A minibinder against Burkholderia inclusion body protein

Target, inclusion body protein from Burkholderia (possibly a single domain): MATINILVAVNVANAVTESTNNGQNVANYVYMMDDVIVDDINKPNTTEGTDELLTYCNSGDTLRWTVYSIDPDQHVKITGITGEILKKLNFEPSADNNAQTVWSGTVQGIGDKVQYSLQLLLNNHTPGCFDPHVTSTYGTSAKR

Starting binder: SIKTKEEQKKEFLDIIEKYEKSDSKKEKLRLIERQSNSIKEAIPAVQKGHKELTPLVEIGFEIKRALNAGATNFDELKKMLQ

Folding the sequences together gives this model.
Amino acid sequence: MATINILVAVNVANAVTESTNNGQNVANYVYMMDDVIVDDINKPNTTEGTDELLTYCNSGDTLRWTVYSIDPDQHVKITGITGEILKKLNFEPSADNNAQTVWSGTVQGIGDKVQYSLQLLLNNHTPGCFDPHVTSTYGTSAKR
Amino acid sequence: SIKTKEEQKKEFLDIIEKYEKSDSKKEKLRLIERQSNSIKEAIPAVQKGHKELTPLVEIGFEIKRALNAGATNFDELKKMLQ
């Protein structure tokens, strides 16, 4: 069992503008990375640094998201985690702090490219969302 | 301790230049990890009031993306660091 840390960085001001004008998918202003080590340079995780991160883990691992506004004068929090992850991985996410900037849950199943949606509240008034993925197996993930 | 804006630019440039010159897969993986650690240090520094680092956080993620994708041309990223 391991804890996989997933960092979510948001350009909040631009995400607010995008959500207001073009719809709540704010993926263009989200950057993600996790602490899973890829041992084979010939198969790099090309999803790191993007909004569509594919995180590799094992059943029994804890996934922990921490969300940051890149500009510290702006605000972002996670208001929910939805999607295929809930049923396929028997996943019950919850906020770990009162600010709702840290969320976690335990993976209880296996699946390939299981979709989830991070629901965000930007500057305490503007909703936003985007849809990353998780692959869960019975193997061992090395932590970075 | 917390890097200045110029120190953070130099750290990113050093990673890029070493990645460009390396023929070692193991060295390239270490450089990818070093970039990730540098981003993870810059974010809390910005949150603690070092706002001059703010534009470098986004550039840092763009560098990470390029390294992970096995990019061979870093001219645009180097220009962003000027």
């Amino acid at each position: 069992m391991a804890t996989i840390n997933i960092l979510v960085a948001v350009n909040v001001a631009n995400a607010v503008t995008e959500s207001t004008n073009n719809g709540q998918n704010v993926a263009n202003y989200v950057y993600m990375m996790d602490d899973v080590i890829v041992d084979d340079i010939n198969k790099p995780n090309t999803t790191e640094g993007t909004d569509e991160l594919l995180t590799y883990c094992n059943s029994g691992d804890t996934l922990r998201w921490t969300v940051y506004s890149i500009d510290p004068d702006q605000h972002v929090k996670i208001t929910g985690i939805t999607g295929e992850i809930l049923k396929k991985l028997n996943f019950e996410p919850s906020a770990d702090n009162n600010a709702q900037t840290v969320w976690s849950g335990t993976v209880q199943g296996i699946g390939d490219k299981v979709q989830y949606s991070l629901q965000l509240l930007l500057n305490n008034h503007t909703p936003g969302c985007f849809d990353p993925h998780v692959t869960s197996t019975y193997g061992t993930s090395a932590k970075r | 301790s917390i890097k200045t804006k110029e120190e953070q630019k130099k750290e990113f440039l050093d990673i890029i230049e070493k990645y460009e010159k390396s023929d070692s897969k193991k060295e390239k993986l270490r450089l990818i990890e070093r970039q990730s650690n540098s981003i993870k240090e810059a974010i809390p520094a910005v949150q603690k009031g070092h706002k001059e680092l703010t534009p470098l956080v986004e550039i840092g993620f763009e560098i990470k993306r390029a390294l992970n994708a096995g990019a061979t041309n870093f001219d645009e990223l180097k220009k962003m660091l000027q």

All structures and binding effects described here are computed predictions, not measurements.

1. Against the target, the Ile43→Trp variant is predicted to perform far worse than the parent sequence, here the starting binder. Both side chains pack from helix 2 against target Leu7 and Tyr68. With the indole present, binder Phe61 loses target Leu7 and binder Gln47 loses target Pro72, although binder Leu29 and Arg65 gain contacts. The added bulk may unsettle neighbouring side chains in this setting.

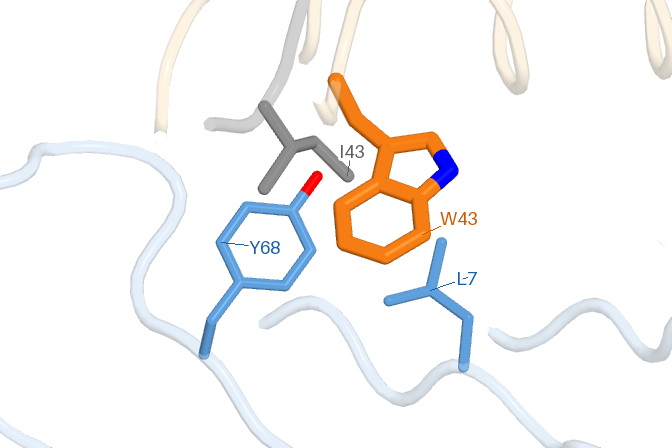
Ile43→Trp beside target Leu7 and Tyr68, with the old side chain gray, the new one orange and target residues blue. Throughout, dashed lines are the polar contacts of just the one model drawn; the description keeps to bonds found in a majority of the models.

2. In the Lys28→Leu + Leu29→Met + Glu33→Ala + Glu62→Asp variant, the modelled association is far weaker than in the parent sequence. Binder Lys28 and Leu29 originally rest on target loop residue Ile41, while Glu33 and Glu62 only graze the target. No reliable bound structure emerges, so the loss cannot be traced to one substitution.

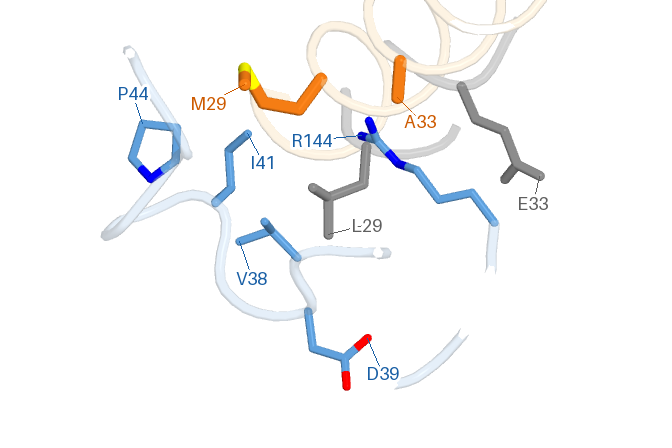
Leu29→Met + Glu33→Ala, overlaid on the parent pose, near target Asp39, Ile41 and Arg144.

3. Swapped into the parent sequence, Arg65→Tyr severely impairs predicted binding. The arginine, on helix 3, hydrogen-bonds to the backbone of target Gly49 and lies against target Thr50. The variant cannot be placed with confidence, which suggests that a rigid ring suits this loop less well than a flexible, positively charged chain.

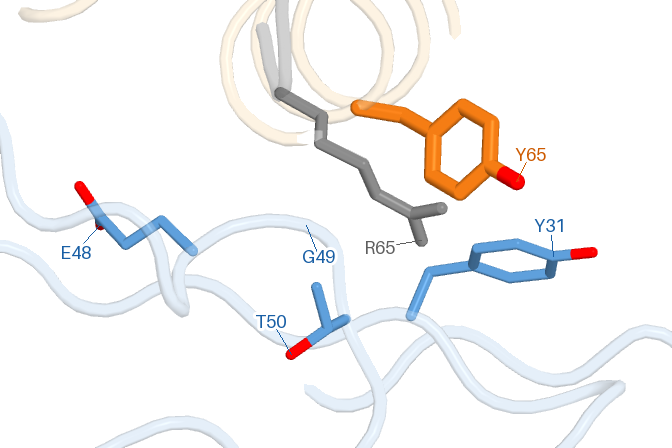
Arg65→Tyr beside target Tyr31, Glu48, Gly49 and Thr50.

4. With Ser36→Gly + Gln47→Glu, computed binding drops. Binder position 36 only brushes target Met33 either way. Binder Gln47 hydrogen-bonds to the backbone of target Ser69 and touches target Pro72, whereas glutamate simply packs against target Tyr68; binder Lys64 also stops packing against target Glu48. The lost hydrogen bond and glycine's tendency to loosen helices are both plausible causes.

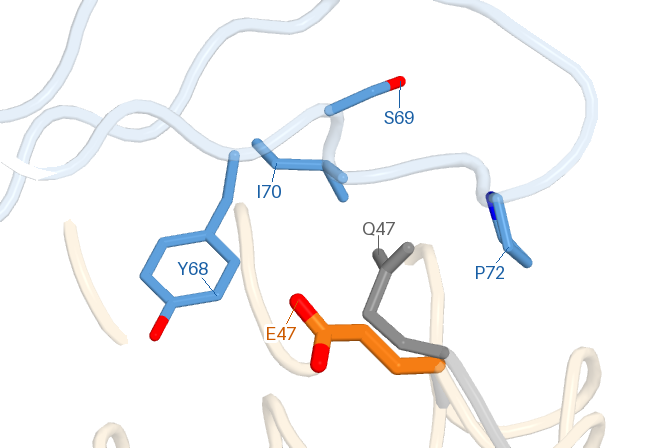
Gln47→Glu beside target Tyr68, Ser69, Ile70 and Pro72.

5. The Glu33→Gln + Ile39→Met variant seems, by prediction, to bind far less strongly than the parent sequence. Binder Glu33 is peripheral, but binder Ile39 sits against Met33 on a target strand. Losing that branched hydrophobic contact may matter, though the substitutions are not separated and the variant gives no dependable complex to inspect.

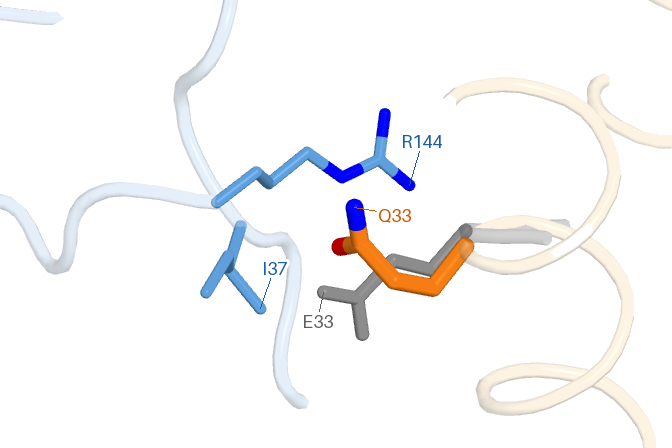
Glu33→Gln, overlaid on the parent pose, near target Ile37 and Arg144.

6. In the model, Ile39→Thr + Glu58→Asp renders the binder far less sticky toward the target. Binder Glu58 hydrogen-bonds to target Asn11 and Tyr31, and aspartate, one methylene shorter, may not reach them. Threonine also offers target Met33 less nonpolar surface than isoleucine. Both explanations are tentative because the variant's placement is uncertain.

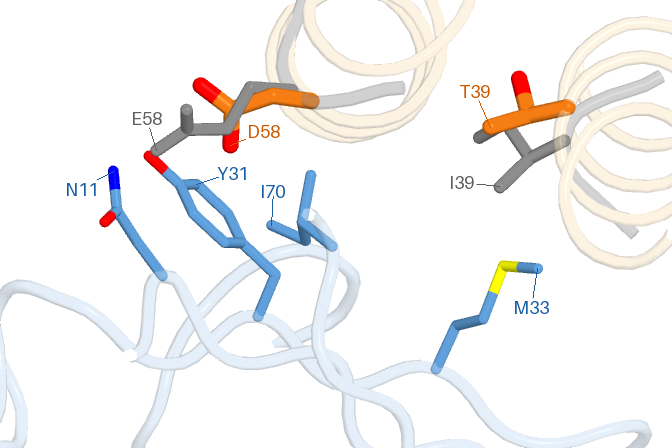
Ile39→Thr + Glu58→Asp, overlaid on the parent pose, near target Asn11, Tyr31, Met33 and Ile70.

7. Against the target, the Ser36→Lys + Thr54→Ser variant is predicted to perform better than the parent sequence. Where Ser36 hardly reaches target Met33, lysine packs against it, hydrogen-bonds to the backbone of target Asp34 and forms a salt bridge with target Glu48, using both its hydrocarbon stem and its charged tip. Binder position 54 trades packing against target Ile70 for a hydrogen bond to that residue's backbone. Either substitution may contribute, and both pass into the parent sequence.

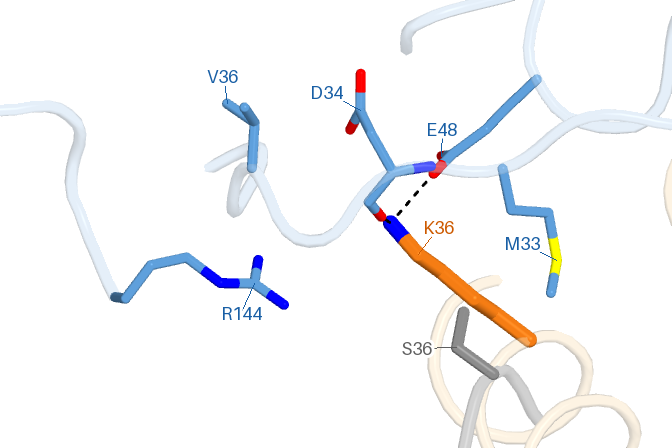
Ser36→Lys beside target Met33, Asp34 and Glu48.

8. In the Arg65→Pro variant, the predicted association is far weaker than in the parent sequence, and no trustworthy bound arrangement appears. The arginine spans target Tyr31, Gly49 and Thr50. Proline lacks that reach and, having no backbone amide hydrogen, may also distort helix 3.

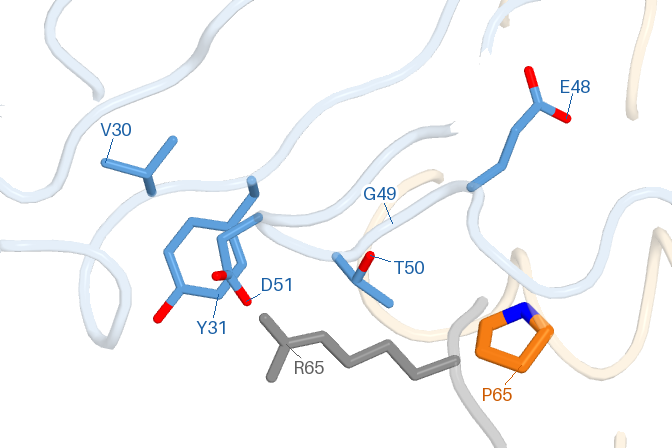
Arg65→Pro beside target Tyr31, Gly49 and Thr50.

9. Introduced into the parent sequence, Glu33→Pro + Asn68→Asp greatly impairs modelled binding. Binder position 68 still touches target Thr46 but loses its hydrogen bond to the backbone of target Glu48. The binder shifts, and its Gln47, Val57 and Lys64 each lose an interaction. Pro33 has no lasting target contact but may bend helix 2, so either substitution could be responsible.

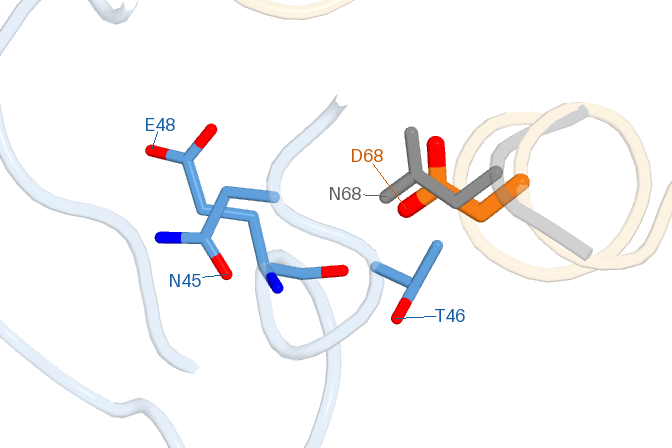
Asn68→Asp beside target Asn45, Thr46 and Glu48.

10. With Glu33→Asp, computed binding holds about steady. Binder Glu33 lies near the like charge of target Glu48, while the shorter aspartate makes no persistent contact. Any repulsion relieved is apparently minor, and the parent sequence keeps glutamate.

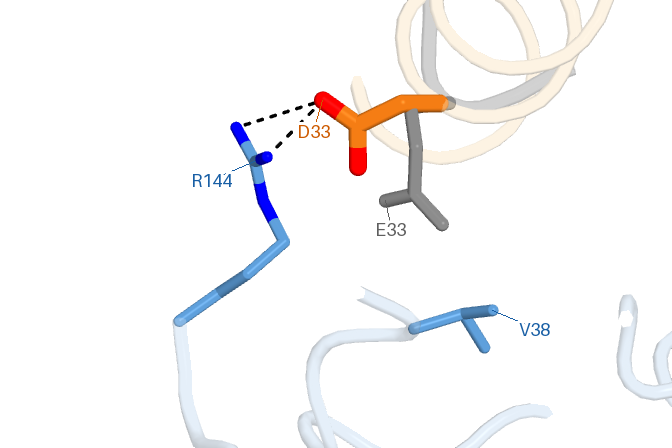
Glu33→Asp near target Val38 and Arg144.

11. The Ile43→Trp + Lys64→Leu variant is expected to bind about as strongly as the parent sequence. Leucine exchanges a salt bridge with target Glu48 for packing against target Met33, Glu48 and Gly49. Tryptophan keeps target Tyr68 but loses target Leu7, and binder Gln47 and Val57 lose contacts too. Since tryptophan alone is harmful in variant 1, leucine may be offsetting it, although the background differs. Neither is adopted here.

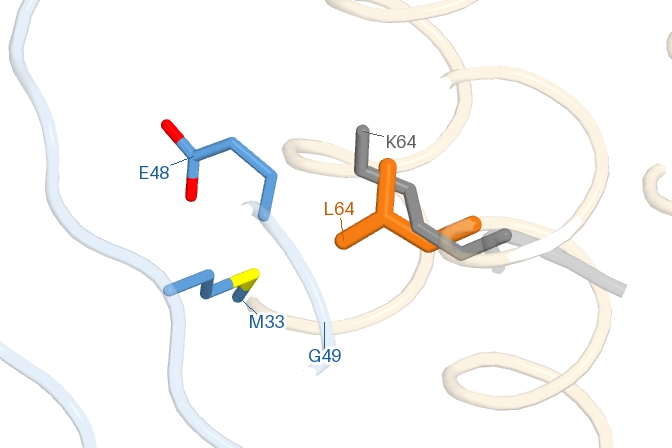
Lys64→Leu beside target Met33, Glu48 and Gly49.

12. As modelled, Lys26→Phe leaves the binder about as sticky as before. The lysine leans on target Ile41, whereas phenylalanine finds no steady partner. This loop contact seems dispensable, and the parent sequence is unchanged.

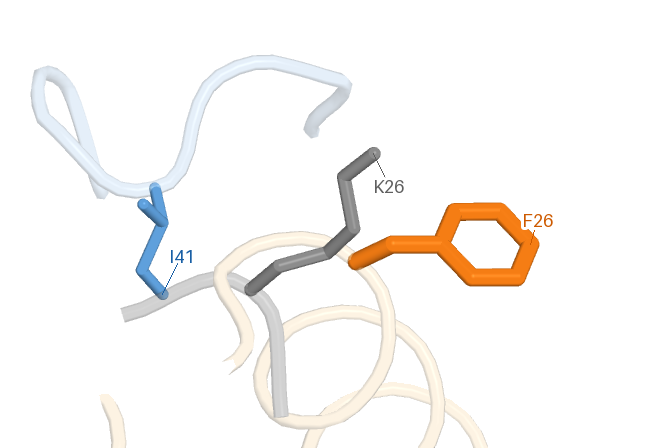
Lys26→Phe near target Ile41.

13. Against the target, the Lys51→His + Glu58→Trp variant is predicted to perform far worse than the parent sequence. Histidine stays against target Pro72 but lacks lysine's salt bridge to target Asp73. Tryptophan touches only target Ile70, giving up the hydrogen bonds to target Asn11 and Tyr31. Two polar attachments disappear together, so their separate costs are unknown.

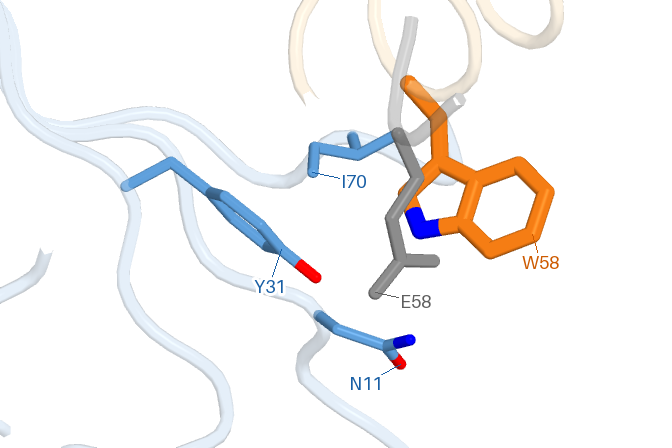
Glu58→Trp beside target Asn11, Tyr31 and Ile70.

14. In the Glu58→Leu variant, the computed association is far weaker than in the parent sequence. Leucine retains contact with target Ile70 but cannot hydrogen-bond to target Asn11 or Tyr31, and the binder moves on the target. This single substitution suggests that the carboxylate holds helix 3 in register in a way that nonpolar packing cannot.

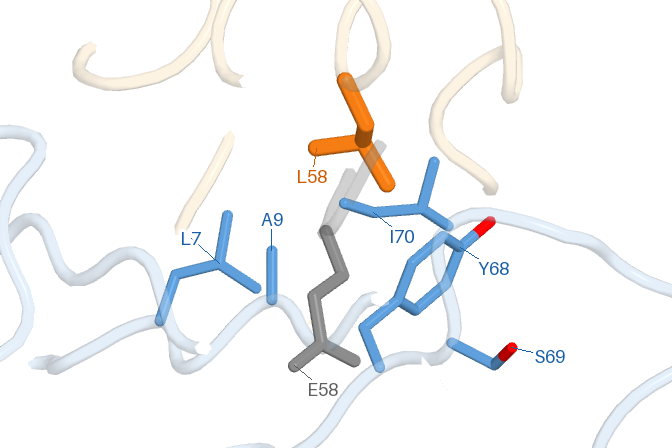
Glu58→Leu, with the parent binder overlaid on the new pose, near target Leu7, Ala9, Tyr68 and Ile70.

15. Placed in the parent sequence, Asp14→Glu + Ile43→Trp + Gln47→Glu + Lys51→Glu sharply impairs predicted binding. Binder Glu51 faces target Asp73 with a like charge in place of a salt bridge, and binder Glu47 lacks the hydrogen bond to target Ser69. Tryptophan adds target Val8 to the contacts at position 43, while position 14 stays off the interface. The polar losses plausibly outweigh any added packing, though no substitution is isolated.

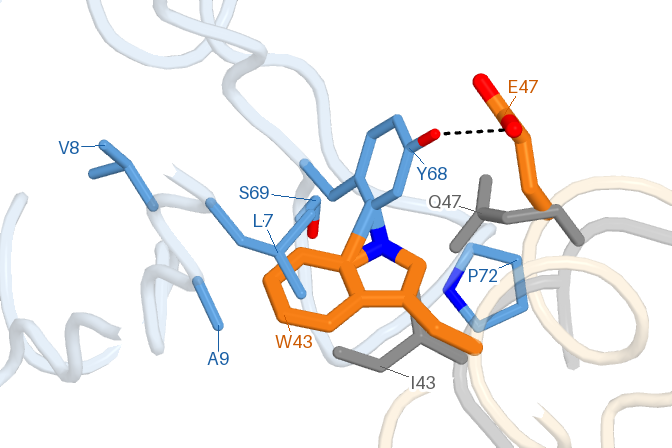
Ile43→Trp + Gln47→Glu beside target Leu7, Val8, Tyr68 and Ser69.

16. With Leu29→Ala + Ile43→Leu + Lys64→Leu + Arg65→Lys, modelled binding rises. Leu64 again replaces a salt bridge with packing against target Met33, Glu48 and Gly49, and this time position 43 keeps both target Leu7 and Tyr68. Binder Lys65 holds target Gly49 and Thr50 without arginine's hydrogen bond, while binder Ala29 largely withdraws from target Ile41 and Pro44. The new packing may outweigh these losses, but the credit belongs to the set, and all four enter the parent sequence.

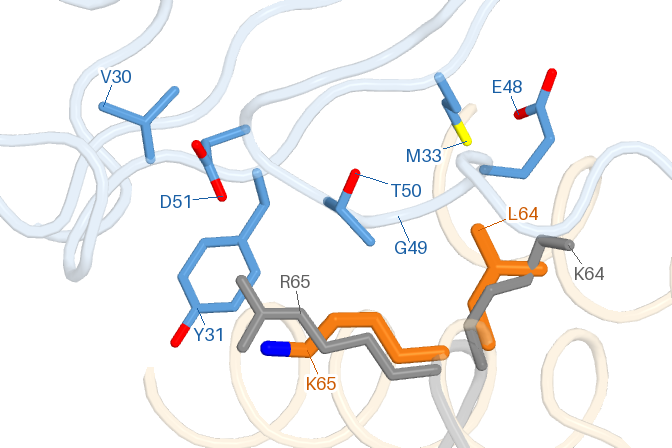
Lys64→Leu + Arg65→Lys beside target Met33, Glu48, Gly49 and Thr50.

17. The Pro44→Asp variant appears, in the model, to bind more strongly than the parent sequence. Both residues only skim target Tyr68, and binder Lys40 moves from target Met33 to target Leu7. These contacts do not clearly explain the gain; removing a proline may let helix 2 settle more favorably. The substitution is kept.

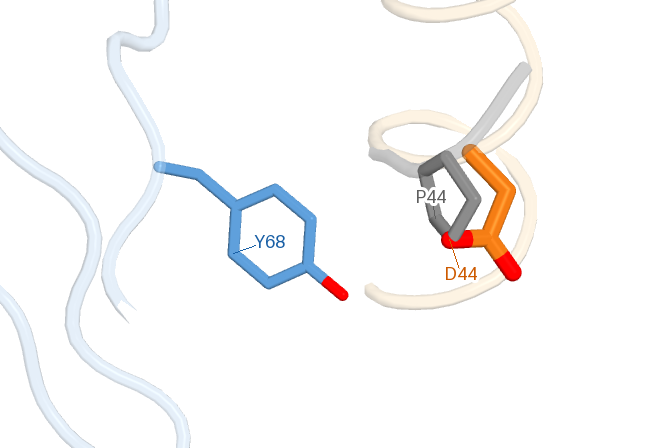
Pro44→Asp near target Tyr68.

18. By prediction, Lys36→Asn + Phe61→Trp renders the binder far less sticky toward the target, with no well-defined complex. Asparagine cannot reproduce lysine's salt bridge to target Glu48. Binder Phe61 nestles among target Ala9, Tyr31, Met33 and Gly49, where an indole may be too large. Either could account for the loss, and neither is retained.

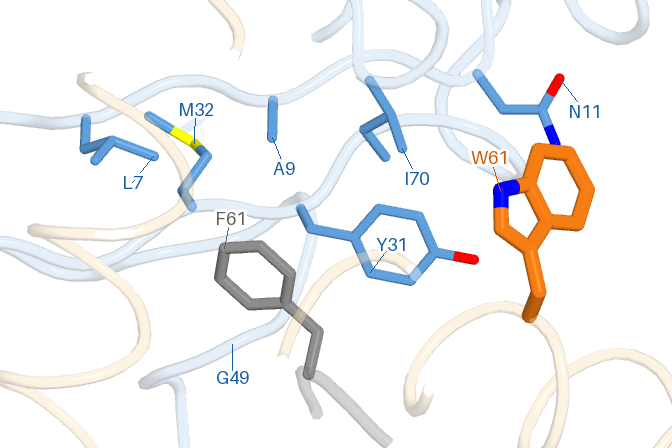
Phe61→Trp, overlaid on the parent pose, near target Ala9, Tyr31 and Gly49.

The best design overall is variant 17, carrying Leu29→Ala + Ser36→Lys + Ile43→Leu + Pro44→Asp + Thr54→Ser + Lys64→Leu + Arg65→Lys. It is predicted to bind far better than the starting binder, through a confidently modelled interface.

Final binder: SIKTKEEQKKEFLDIIEKYEKSDSKKEKARLIERQKNSIKEALDAVQKGHKELSPLVEIGFEILKALNAGATNFDELKKMLQ

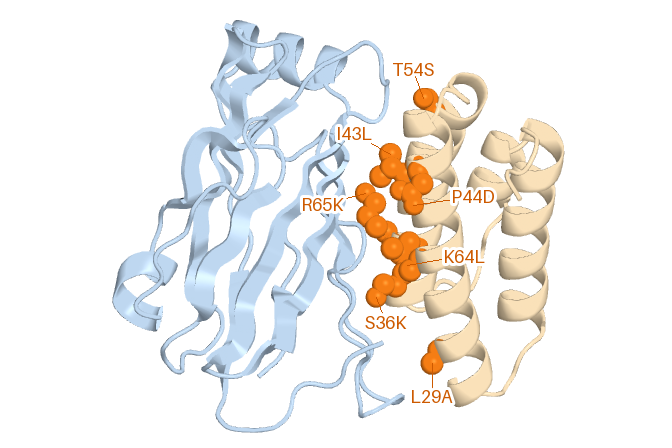
The whole final complex, with the target pale blue, the binder pale orange and side chains that differ from the start as orange spheres.

For this target, the predictions favor moderately sized hydrophobic side chains laid across its strands by helices 2 and 3. Binder Ile39, Phe61 and Leu64 gather around target Met33, binder Leu43 covers target Leu7 and Tyr68, and binder Val46 and Val57 meet target loop residues Pro72 and Ile70.

Around this patch they favor polar groups of suitable reach and charge. The clearest case is binder Glu58, hydrogen-bonded to target Asn11 and Tyr31. Combined substitutions also support binder Lys36 and Lys51 opposite target Glu48 and Asp73, and binder Gln47 and Ser54 against the backbone of target Ser69 and Ile70. Binder position 65 suits a long, flexible basic residue, whereas packing from positions 26 and 29 onto target Ile41 appears expendable.

The predictions disfavor hydrophobic replacements for binder Glu58, tyrosine or proline at 65 and, in most settings tried, tryptophan at 43. With less certainty, they also argue against acidic residues at 47 and 51 and proline within helix 2.